The binder covers a patch of short helices and loops on a 2Fe-2S iron-sulfur cluster-binding protein from Colwelliaceae, where acidic side chains lie beside exposed phenylalanines and prolines.

Target sequence: MGQVTFIETCGTVHEVEIAKGSTLLDAAIQNSIPGMPGACGGDAVCATCHCTVEDEWLNKLPEMSEDEFFMLQSMDDHQPNSRLGCQIRMKDDLDGMIVIVQDN

The starting design is an antibody Fv: VH: QVQLQQPGTELVKPGASVKLSCKASGYTFTDHYMHWVKQRPGQGLEWIGHIYPDDGSTNYNEKFKRMATLTVDKSSSTAYMQLSSLTSEDSAVYYCARLSFRQMGSLSYWGQGTSVTVSS VL: EIQMTQTTSSLSASLGDRVTISCRASQDIKNYLNWYQQKPDGTVKLLIYYANQLHSGVPSRFSGSGSGTDYSLTISNLEQEDIATYFCQQHASIRPTFGGGTKLEIK

Computed backbone of the complex, before any changes:
């Protein structure tokens, strides 16, 4: 288990406990976090789980796949710290991670 | 720190093949695409192709598809490019470069290049 | 395929000058535009990614700008170590392509 903070673009804060191996999308759905509907079930084939990751955590994330990159590239709000929440799995060194949920 | 080591020079006869190496260190080799780029003397940069070391999948510029073959050895963190049936037109510097999606799909680290000379 | 054009192939400037190098894409590349520096010894380094993002360790006198099809690299307060050839490159598609390069000399 580890804690991740989801922040909506409006500023609303959600502190969520996430089981090791679960994705950020899974946790967002289970906790009814607005802006992460997960329309495609988490296979990186849609952009409904777009979030940005705070800089101090970026180095702890594995590199994204080419599929994730070109899915993000199809979005008008793609940023250098953008990720798809369905592609980030909870692990011990991510405890305390902060993400901003984009308007999905 | 990320490093890509390439041998400095290769001398090859026309019609022969050469296998260029790119040894990676300072990062998880299987997490990043490796790209290969050609530069003839006094000329610009040409993309040859890329390989994803985790699964060995490749994509090639059509111009190079018939003469270049990309492979990896995960155990030594080394990427390879074999160039076959070489002509004088293939005399160039060949770079390996690591792609970084965190830098928005840029080639964030480059090897120093291998100068290949095709001469009889 | 997306063609990248650097119309100025070489450029001379004095130390301390401000220099702008241009790059144009054959179609909208949505800021997926990178700048590389190639030193005379052949060493290549990333300077700017995503049109205007400074890569780690690159001096702040380098900056990138532009959007759509038109992009620029600016070097302010030119220094001797800036003698190099500068390449733009798009990665808005699976097949990246490079501009022809702009060689910068200091005189």
């Amino acid at each position: 288990m580890g804690q991740v903070t989801f922040i909506e673009t409006c500023g609303t804060v959600h502190e969520v406990e996430i089981a090791k191996g679960s994705t950020l999308l899974d946790a967002a759905i289970q906790n009814s976090i607005p802006g992460m509907p997960g329309a495609c079930g988490g296979d990186a084939v849609c952009a409904t789980c777009h979030c940005t990751v705070e800089d101090e955590w970026l180095n702890k994330l594995p590199e994204m796949s080419e599929d994730e990159f070109f899915m993000l590239q199809s979005m008008d709000d793609h940023q250098p710290n953008s990720r798809l929440g369905c592609q980030i799995r909870m692990k011990d060194d991510l405890d305390g991670m902060i993400v901003i949920v984009q308007d999905n | 720190q990320v490093q890509l080591q390439q041998p400095g020079t290769e001398l090859v006869k026309p019609g022969a093949s050469v296998k260029l190496s790119c040894k990676a260190s300072g990062y998880t080799f299987t997490d990043h695409y490796m790209h290969w780029v050609k530069q003839r003397p006094g000329q610009g940069l040409e993309w040859i192709g890329h390989i994803y070391p985790d699964d060995g999948s490749t994509n090639y510029n059509e111009k190079f598809k018939r003469m270049a073959t990309l492979t990896v050895d995960k155990s030594s963190s080394t990427a390879y490019m074999q160039l076959s049936s070489l002509t004088s037109e293939d005399s160039a510097v060949y770079y390996c470069a690591r792609l970084s999606f965190r830098q928005m799909g840029s080639l964030s680290y480059w090897g120093q290049g291998t100068s290949v000379t095709v001469s009889s | 395929e997306i063609q990248m054009t650097q119309t100025t192939s070489s450029l001379s400037a004095s130390l301390g000058d401000r220099v702008t190098i241009s790059c144009r894409a054959s179609q909208d590349i949505k800021n997926y535009l990178n700048w590389y520096q190639q030193k005379p010894d052949g060493t290549v380094k990333l300077l700017i990614y995503y049109a205007n993002q400074l890569h780690s360790g690159v001096p702040s006198r380098f900056s990138g700008s532009g959007s759509g099809t038109d992009y620029s690299l600016t070097i302010s307060n030119l220094e001797q170590e800036d003698i190099a050839t500068y390449f733009c490159q798009q990665h808005a598609s699976i097949r990246p392509t490079f501009g022809g390069g702009t060689k910068l000399e200091i005189k």

Numbering runs sequentially along each chain, not by an antibody scheme. Binder residues are labelled heavy-chain or light-chain, and CDRs are the binder's recognition loops. All structures and binding effects here are computed, and none is measured.

## Variant 1

Light-chain Tyr32 in CDR-L1 lies against target Phe69, Gln73 and His78, hydrogen-bonding to the histidine, while light-chain Lys30 and Ala92 graze target Gln73. May I ask whether changing light-chain Lys30 to Asn, Tyr32 to Lys and Ala92 to Leu is bad news for binding?

Prediction: Yes, it is bad news. No reliable pose emerges, and the starting design remains the working design. Losing the tyrosine's ring and hydroxyl is a plausible cause, though the mutations cannot be separated.

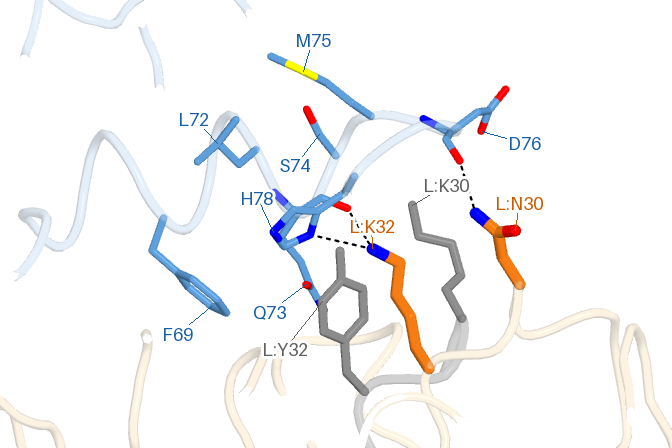
Light-chain Tyr32 to Lys and Lys30 to Asn, with old side chains gray, new ones orange, and target residues including Phe69, Gln73 and His78 blue. Only one of the repeated predictions is pictured each time, with dashes for its possible hydrogen bonds; the text follows the consensus of the predictions, so the two can differ.

## Variant 2

Heavy-chain Tyr33 in CDR-H1 rests against target Glu66, and heavy-chain Gly105 in CDR-H3 skims target Phe69. What follows for target engagement from heavy-chain Tyr33 to Arg with Gly105 to Leu?

Prediction: Probably much weaker engagement. Arginine looks a natural partner for glutamate, yet the binder's placement becomes uncertain. There may be too little room for leucine where glycine sits.

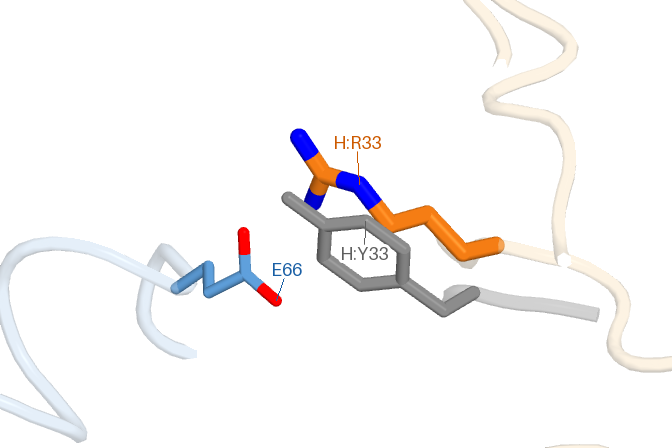
Heavy-chain Tyr33 to Arg beside target Glu66, overlaid on the earlier pose.

## Variant 3

Heavy-chain Phe101 in CDR-H3 covers target Glu63 through Glu66 and Phe69, with its backbone hydrogen-bonded to Glu63. Suppose we make heavy-chain Phe101 to Val and, also beside target Phe69, heavy-chain Gly105 to Asn and light-chain Tyr32 to Asn. Which way does binding move?

Prediction: Sharply downward, most likely. No convincing complex forms, perhaps because the smaller side chains cannot cover the surface that the rings bury.

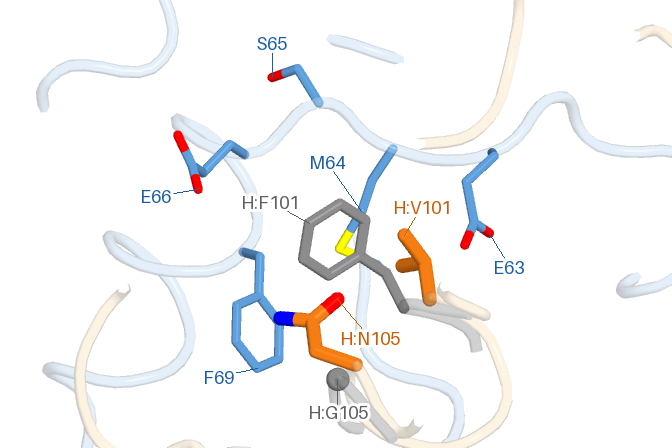
Heavy-chain Phe101 to Val and Gly105 to Asn, overlaid on the earlier pose near target Glu63, Met64 and Phe69.

## Variant 4

Heavy-chain Tyr33 contacts target Glu66, and light-chain His91 in CDR-L3 hydrogen-bonds through its backbone to target Gln73. Would you say heavy-chain Tyr33 to Ile with light-chain His91 to Tyr is bad news for binding?

Prediction: No, it is good news, and both mutations enter the working design. The isoleucine still meets target Glu66. The new tyrosine keeps the backbone bond and adds contact with target Phe69 and Phe70, while light-chain Tyr50 reaches target Pro80. Aromatic packing plausibly helps, although the isoleucine may contribute too.

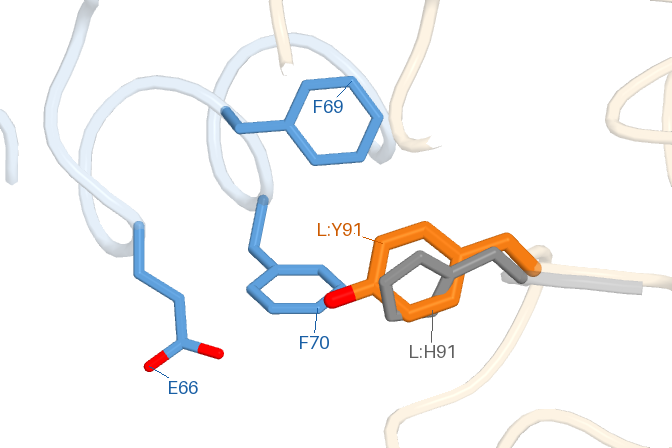
Light-chain His91 to Tyr with target Glu66, Phe69 and Phe70.

## Variant 5

Heavy-chain Arg102 in CDR-H3 leans on target Leu58 and hydrogen-bonds to Asn59. Light-chain Ser93 in CDR-L3 just reaches target Phe70. Can you predict engagement after heavy-chain Arg102 to Glu and light-chain Ser93 to Phe?

Prediction: Probably far weaker engagement, with no dependable pose. An acidic surface may repel the new glutamate, and the phenylalanine could add crowding.

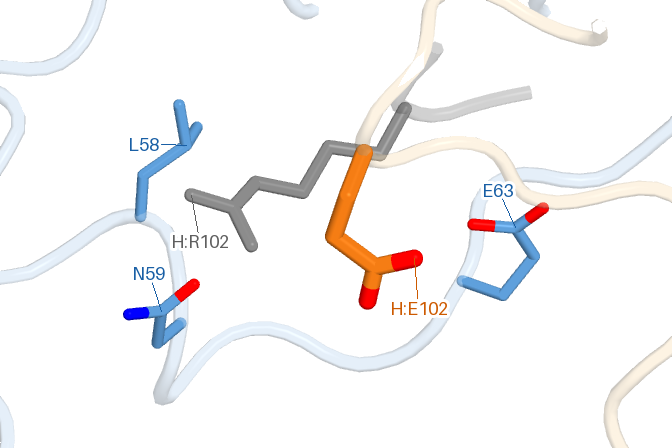
Heavy-chain Arg102 to Glu, overlaid on the earlier pose near target Leu58, Asn59 and Glu63.

## Variant 6

Heavy-chain Phe101 spans the surface between target Glu63 and Phe69, while light-chain Ala92 brushes target Gln73. If the working design acquires heavy-chain Phe101 to Ile and light-chain Ala92 to Thr, where does binding go?

Prediction: Steeply downward, most likely, and the docking is unresolved. Isoleucine is hydrophobic, but like valine it branches next to the backbone, which may distort a loop that hydrogen-bonds through that backbone. The threonine could also be responsible.

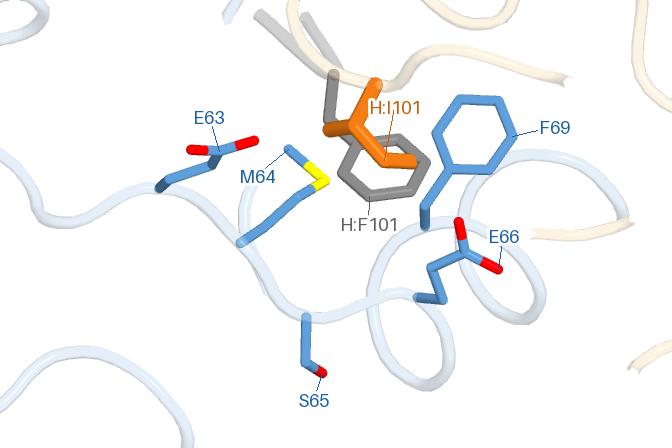
Heavy-chain Phe101 to Ile with target Glu63 through Glu66 and Phe69.

## Variant 7

Heavy-chain Ser100 grazes target Glu63, heavy-chain Arg102 meets target Leu58 and Asn59, and light-chain Tyr32 meets target Gln73 and His78. Is it bad news to combine heavy-chain Ser100 to Asn and Arg102 to His with light-chain Tyr32 to Arg?

Prediction: Yes, very bad news. The binder finds no clear position. Histidine lacks arginine's reach and is usually neutral, which may compound the loss of the tyrosine ring.

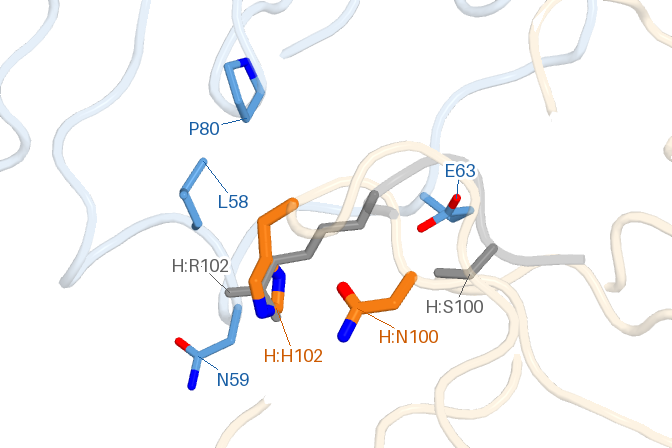
Heavy-chain Arg102 to His and Ser100 to Asn near target Leu58, Asn59 and Glu63.

## Variant 8

Heavy-chain Phe101 still covers target Glu63 through Glu66 and Phe69, and light-chain Ile94 in CDR-L3 only skims target Phe70. What do heavy-chain Phe101 to Leu and light-chain Ile94 to Asn do to engagement?

Prediction: Probably stronger engagement, and both are carried forward. Leucine keeps the backbone bond and the packing, apart from target Ser65, while asparagine settles against target Phe70. Light-chain Tyr91 gains a hydrogen bond to target Glu66. Heavy-chain Arg102 trades its bond to target Asn59 for the backbone of Leu61, though it nears the like charge of target Arg83. Leucine branches farther out than isoleucine and may fit the loop better, but neither mutation is tested alone.

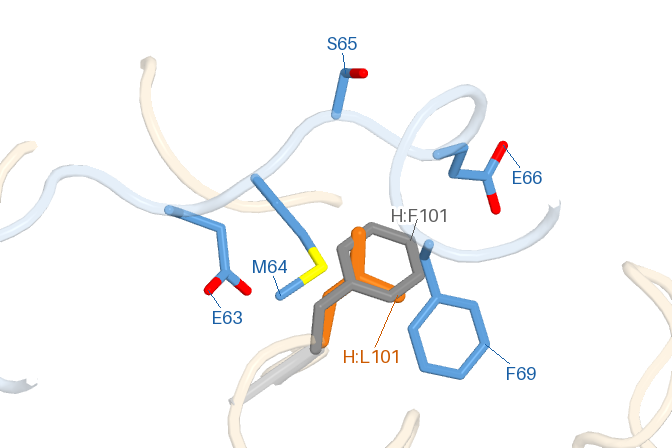
Heavy-chain Phe101 to Leu with target Glu63 through Glu66 and Phe69.

## Variant 9

Heavy-chain Arg102 now hydrogen-bonds to the target backbone at Leu58, Leu61 and Pro62, and heavy-chain Ser100 brushes target Glu63. Light-chain Tyr50 in CDR-L2 bonds to the backbone of target His78 and touches Pro80. With heavy-chain Ser100 to Gly and Arg102 to Gly, plus light-chain Tyr50 to Val, which way would binding move?

Prediction: Far downward, most likely, leaving no trustworthy pose. The replacements cannot make side-chain hydrogen bonds, and the glycines probably loosen CDR-H3.

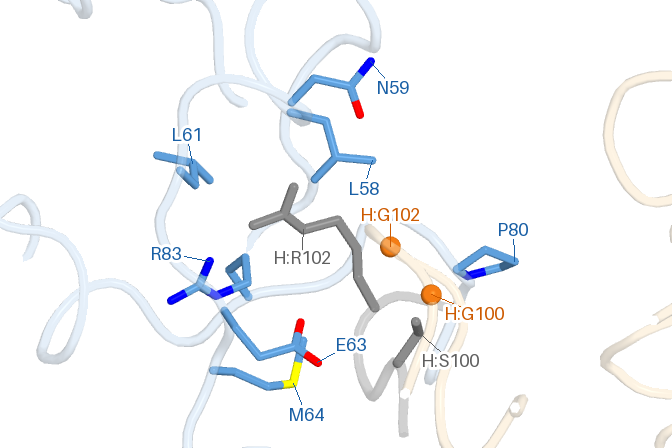
Heavy-chain Arg102 to Gly and Ser100 to Gly, overlaid on the earlier pose near target Leu58, Leu61 and Glu63.

## Variant 10

Heavy-chain Leu99 grazes target Glu63. Light-chain Tyr32 holds target His78, light-chain Asn94 rests on target Phe70, and light-chain Ala92 skims that ring. What engagement do you expect from heavy-chain Leu99 to His with light-chain Tyr32 to Leu, Ala92 to Tyr and Asn94 to Trp?

Prediction: Probably much weaker engagement. The complex is poorly defined. Large rings may overfill the space beside CDR-L3, and leucine cannot replace the tyrosine's hydrogen bond.

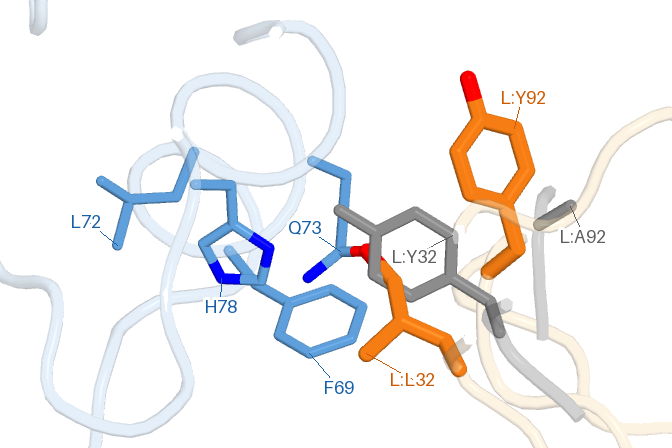
Light-chain Tyr32 to Leu and Ala92 to Tyr near target Phe69, Gln73 and His78.

## Variant 11

Heavy-chain His32, Leu101 and Arg102 all meet target Glu63, while heavy-chain Met104 lies along target His78, Gln79 and Pro80. Might heavy-chain His32 to Asn, Leu101 to Phe, Arg102 to Tyr and Met104 to Ile be bad news for binding?

Prediction: Yes, very bad news, with no settled arrangement. Phenylalanine is accommodated in the starting design, so suspicion falls more on losing the long, flexible arginine and methionine, though nothing isolates them.

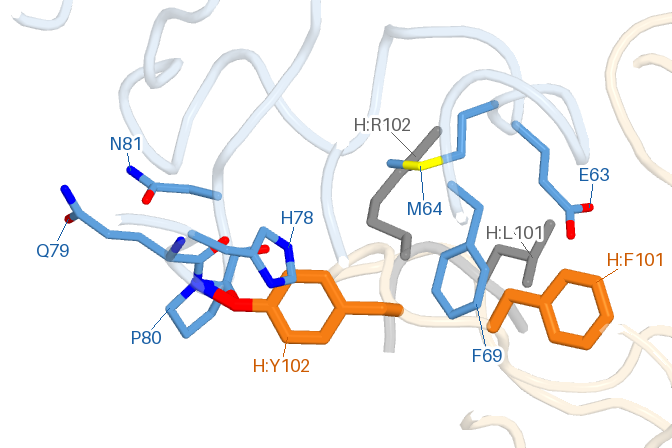
Heavy-chain Arg102 to Tyr and Leu101 to Phe near target Glu63, Phe69 and Pro80.

## Variant 12

Heavy-chain His32 and Leu101 touch target Glu63, heavy-chain Ile33 touches target Glu66, and light-chain Asn94 touches target Phe70. Imagine heavy-chain His32 to Tyr alongside three reversions: heavy-chain Ile33 to Tyr and Leu101 to Phe, and light-chain Asn94 to Ile. Where does binding head?

Prediction: Sharply downward, most likely. The binder shifts, with heavy-chain Tyr32 bonding to the backbone of target Asn59 and Leu61, heavy-chain Tyr33 moving to target Glu63, and light-chain Ile94 to target Glu66. Heavy-chain Phe101 has no lasting contact, and heavy-chain Arg102 loses its bonds to target Leu58, Leu61 and Glu63. The new contacts apparently cannot repay the loosening of CDR-H3.

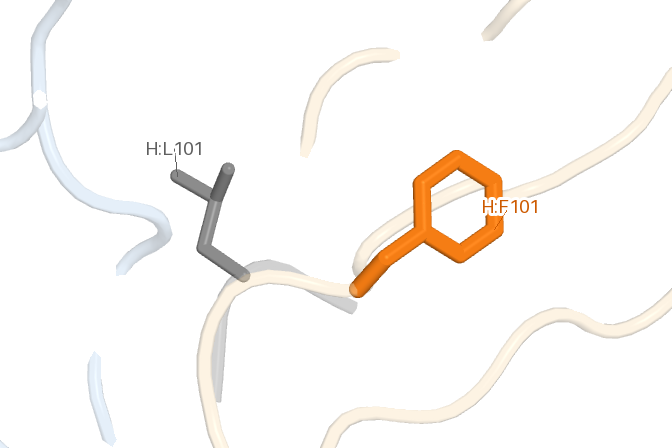
Heavy-chain Leu101 to Phe, with the old binder laid onto the new pose and no target residue near enough to draw.

## Variant 13

Heavy-chain His32 in CDR-H1 sits against target Glu63, whereas heavy-chain Leu107 and Ser108 in CDR-H3 make no persistent target contact. May I ask whether heavy-chain His32 to Tyr, Leu107 to Phe and Ser108 to Asp spell bad news for binding?

Prediction: No, good news, and all three join the working design. Tyrosine keeps the contact with target Glu63, the other two stay off the interface, and heavy-chain Arg102 is no longer close to target Arg83. Reduced repulsion may help, but the mutated residues' own contacts do not explain the gain.

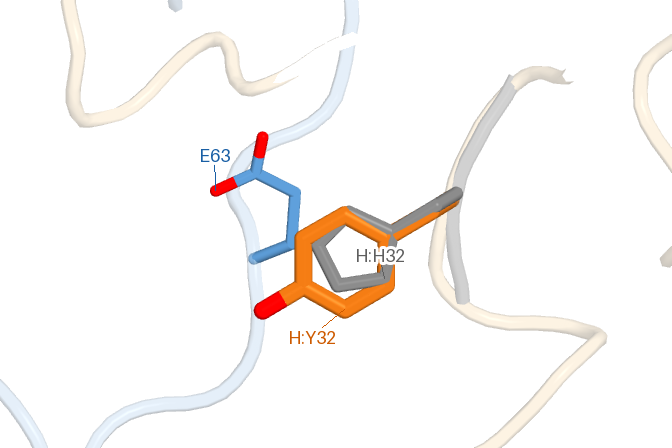
Heavy-chain His32 to Tyr beside target Glu63.

## Variant 14

Heavy-chain Asp31 in CDR-H1 scarcely reaches target Glu63, and light-chain Gln53 in CDR-L2 rests on target Pro80. Heavy-chain Asp54 in CDR-H2 and Gln103 in CDR-H3 lack stable target contacts. How does engagement respond to heavy-chain Asp31 to Glu, Asp54 to Gly and Gln103 to Leu, with light-chain Gln53 to Met?

Prediction: Probably stronger engagement, and all four are kept. Glutamate lies against target Pro62 and hydrogen-bonds to the backbone of Glu63, while methionine stays on target Pro80. Glutamate's extra reach, a nonpolar partner for proline and one fewer negative charge could each contribute.

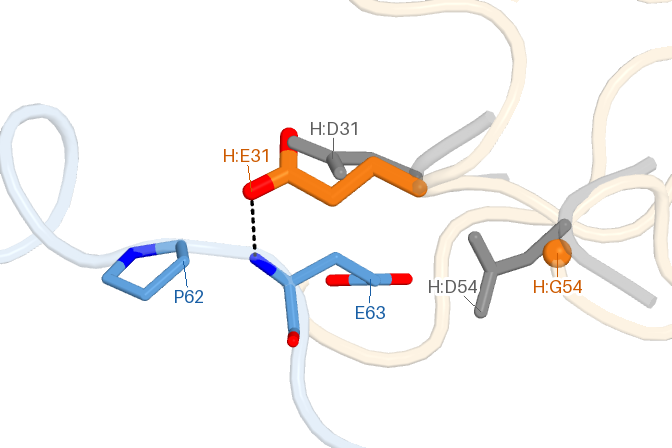
Heavy-chain Asp31 to Glu and Asp54 to Gly, with target Pro62 and Glu63.

## Variant 15

Heavy-chain Tyr32 and Leu101 engage target Glu63, while heavy-chain Met104 and light-chain Tyr32 both contact target His78. If we introduce heavy-chain Tyr32 to Arg, Leu101 to Ile and Met104 to Leu, plus light-chain Tyr32 to Leu, which direction does binding take?

Prediction: Steeply downward, most likely, without a credible pose. Heavy-chain Ile101 and light-chain Leu32 both recur from earlier setbacks, suggesting that hydrophobicity cannot substitute for shape.

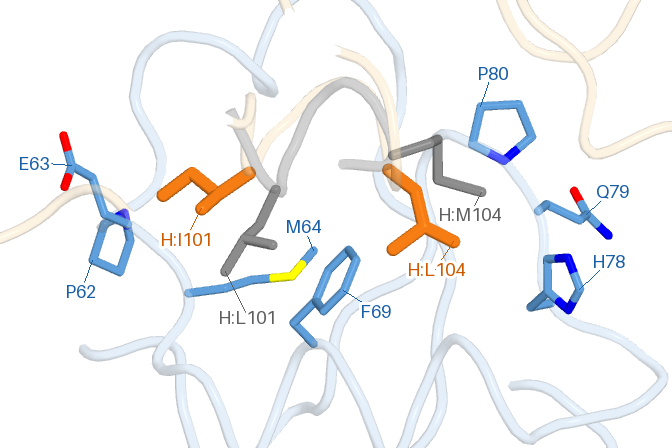
Heavy-chain Leu101 to Ile and Met104 to Leu near target Glu63, Phe69, His78 and Pro80.

## Variant 16

Heavy-chain Tyr32, Leu101 and Arg102 gather around target Glu63. Light-chain Tyr91 touches target Phe69 and Phe70 and bonds to Glu66 and Gln73. Would heavy-chain Tyr32 to Ser, Leu101 to Ile and Arg102 to Ser, with light-chain Tyr91 to Phe, be bad news?

Prediction: Yes, very bad news. The binder cannot be placed reliably. The serines probably leave gaps, isoleucine again branches near the backbone, and phenylalanine has no hydroxyl to offer target Glu66.

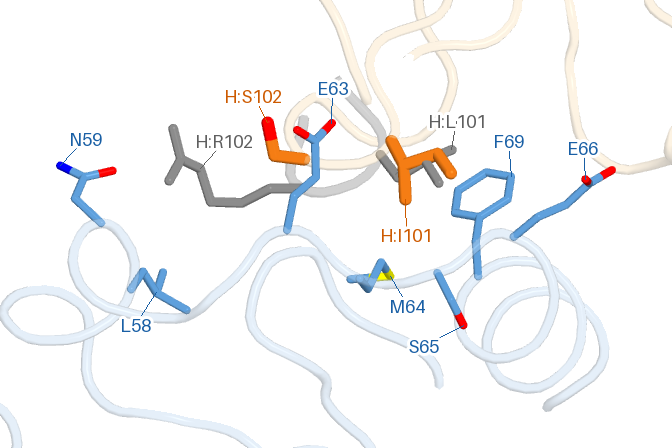
Heavy-chain Leu101 to Ile and Arg102 to Ser near target Leu58, Glu63 and Phe69.

## Variant 17

Heavy-chain Glu31 contacts target Pro62 and bonds to the backbone of Glu63, and heavy-chain Ile33 meets target Glu66. What is your forecast for engagement after heavy-chain Glu31 to Leu and Ile33 to Leu?

Prediction: Probably far weaker engagement, with the pose in doubt. Leucine cannot reproduce the glutamate's hydrogen bond and may suit this polar edge poorly. The altered branching at heavy-chain position 33 may matter too.

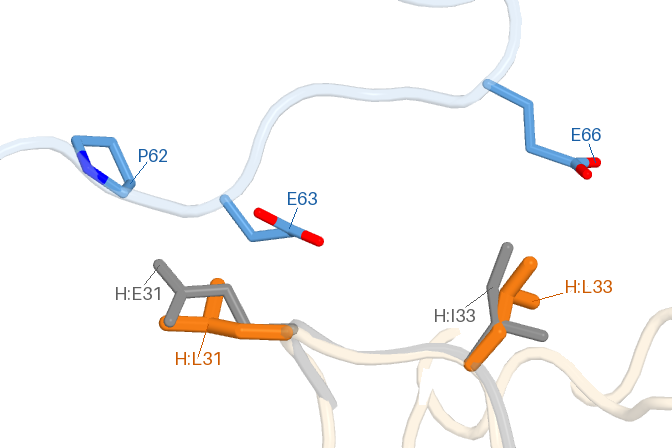
Heavy-chain Glu31 to Leu and Ile33 to Leu, overlaid on the earlier pose near target Pro62, Glu63 and Glu66.

## Variant 18

Light-chain Tyr32 and Tyr50 both hydrogen-bond to target His78. The former also touches target Phe69 and Gln73, the latter target Pro80. Given light-chain Tyr32 to Asp and Tyr50 to Met, where would binding move?

Prediction: Far downward, most likely. Aspartate bonds to target Gln73, methionine lies against target Gln79 and Pro80, and heavy-chain Leu101 gains packing with target Glu63. Yet neither replacement holds target His78, a loss that probably outweighs these additions.

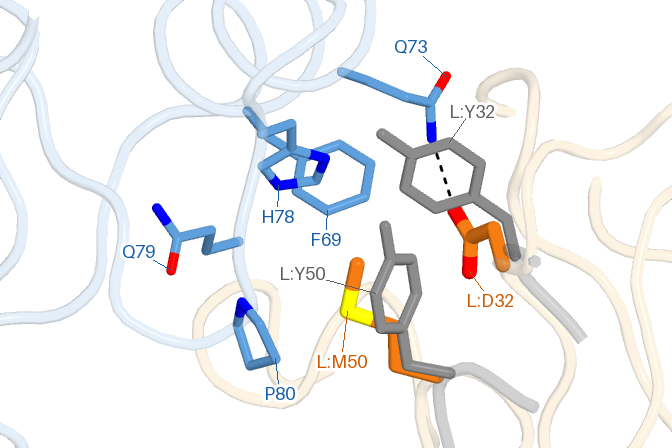
Light-chain Tyr32 to Asp and Tyr50 to Met near target Gln73, His78 and Pro80.

## What the target asks of a binder

The best design is variant 14, which accumulates the mutations of variants 4, 8, 13 and 14 and is predicted to bind far better than the start.

Final sequence: VH: QVQLQQPGTELVKPGASVKLSCKASGYTFTEYIMHWVKQRPGQGLEWIGHIYPGDGSTNYNEKFKRMATLTVDKSSSTAYMQLSSLTSEDSAVYYCARLSLRLMGSFDYWGQGTSVTVSS VL: EIQMTQTTSSLSASLGDRVTISCRASQDIKNYLNWYQQKPDGTVKLLIYYANMLHSGVPSRFSGSGSGTDYSLTISNLEQEDIATYFCQQYASNRPTFGGGTKLEIK

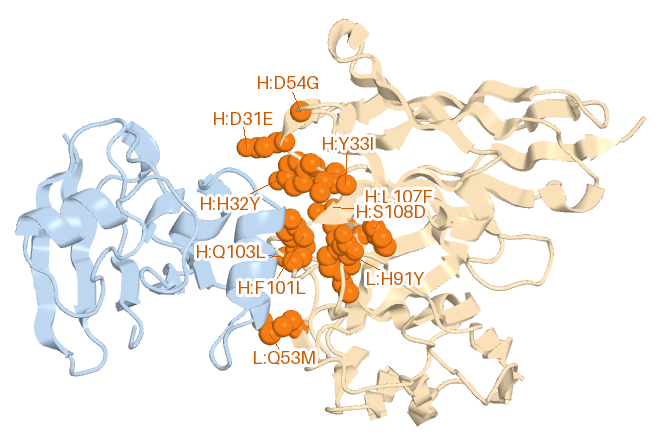
The final complex, with the target pale blue, the binder pale orange, and side chains that differ from the start as orange spheres.

The predictions favor a CDR-H3 that holds target Glu63 through the backbone of heavy-chain Leu101 and Arg102, with the leucine against target Met64, Glu66 and Phe69 and flexible heavy-chain Met104 along target His78 through Pro80. In CDR-H1, they favor a long polar side chain, heavy-chain Glu31, reaching the target backbone, with heavy-chain Tyr32 and Ile33 resting on target Glu63 and Glu66.

On the light chain, they favor tyrosines that both pack and hydrogen-bond: light-chain Tyr32 and Tyr50 at target His78, and light-chain Tyr91 among target Glu66, Phe69 and Phe70. Compact light-chain Asn94 on target Phe70 and nonpolar light-chain Met53 on target Pro80 complete the interface.

The predictions argue against valine or isoleucine at heavy-chain position 101, replacing heavy-chain Arg102 or Met104, giving up those light-chain tyrosines, and enlarging heavy-chain Gly105 or light-chain Ala92. Because every variant combines mutations, each of these preferences remains an inference.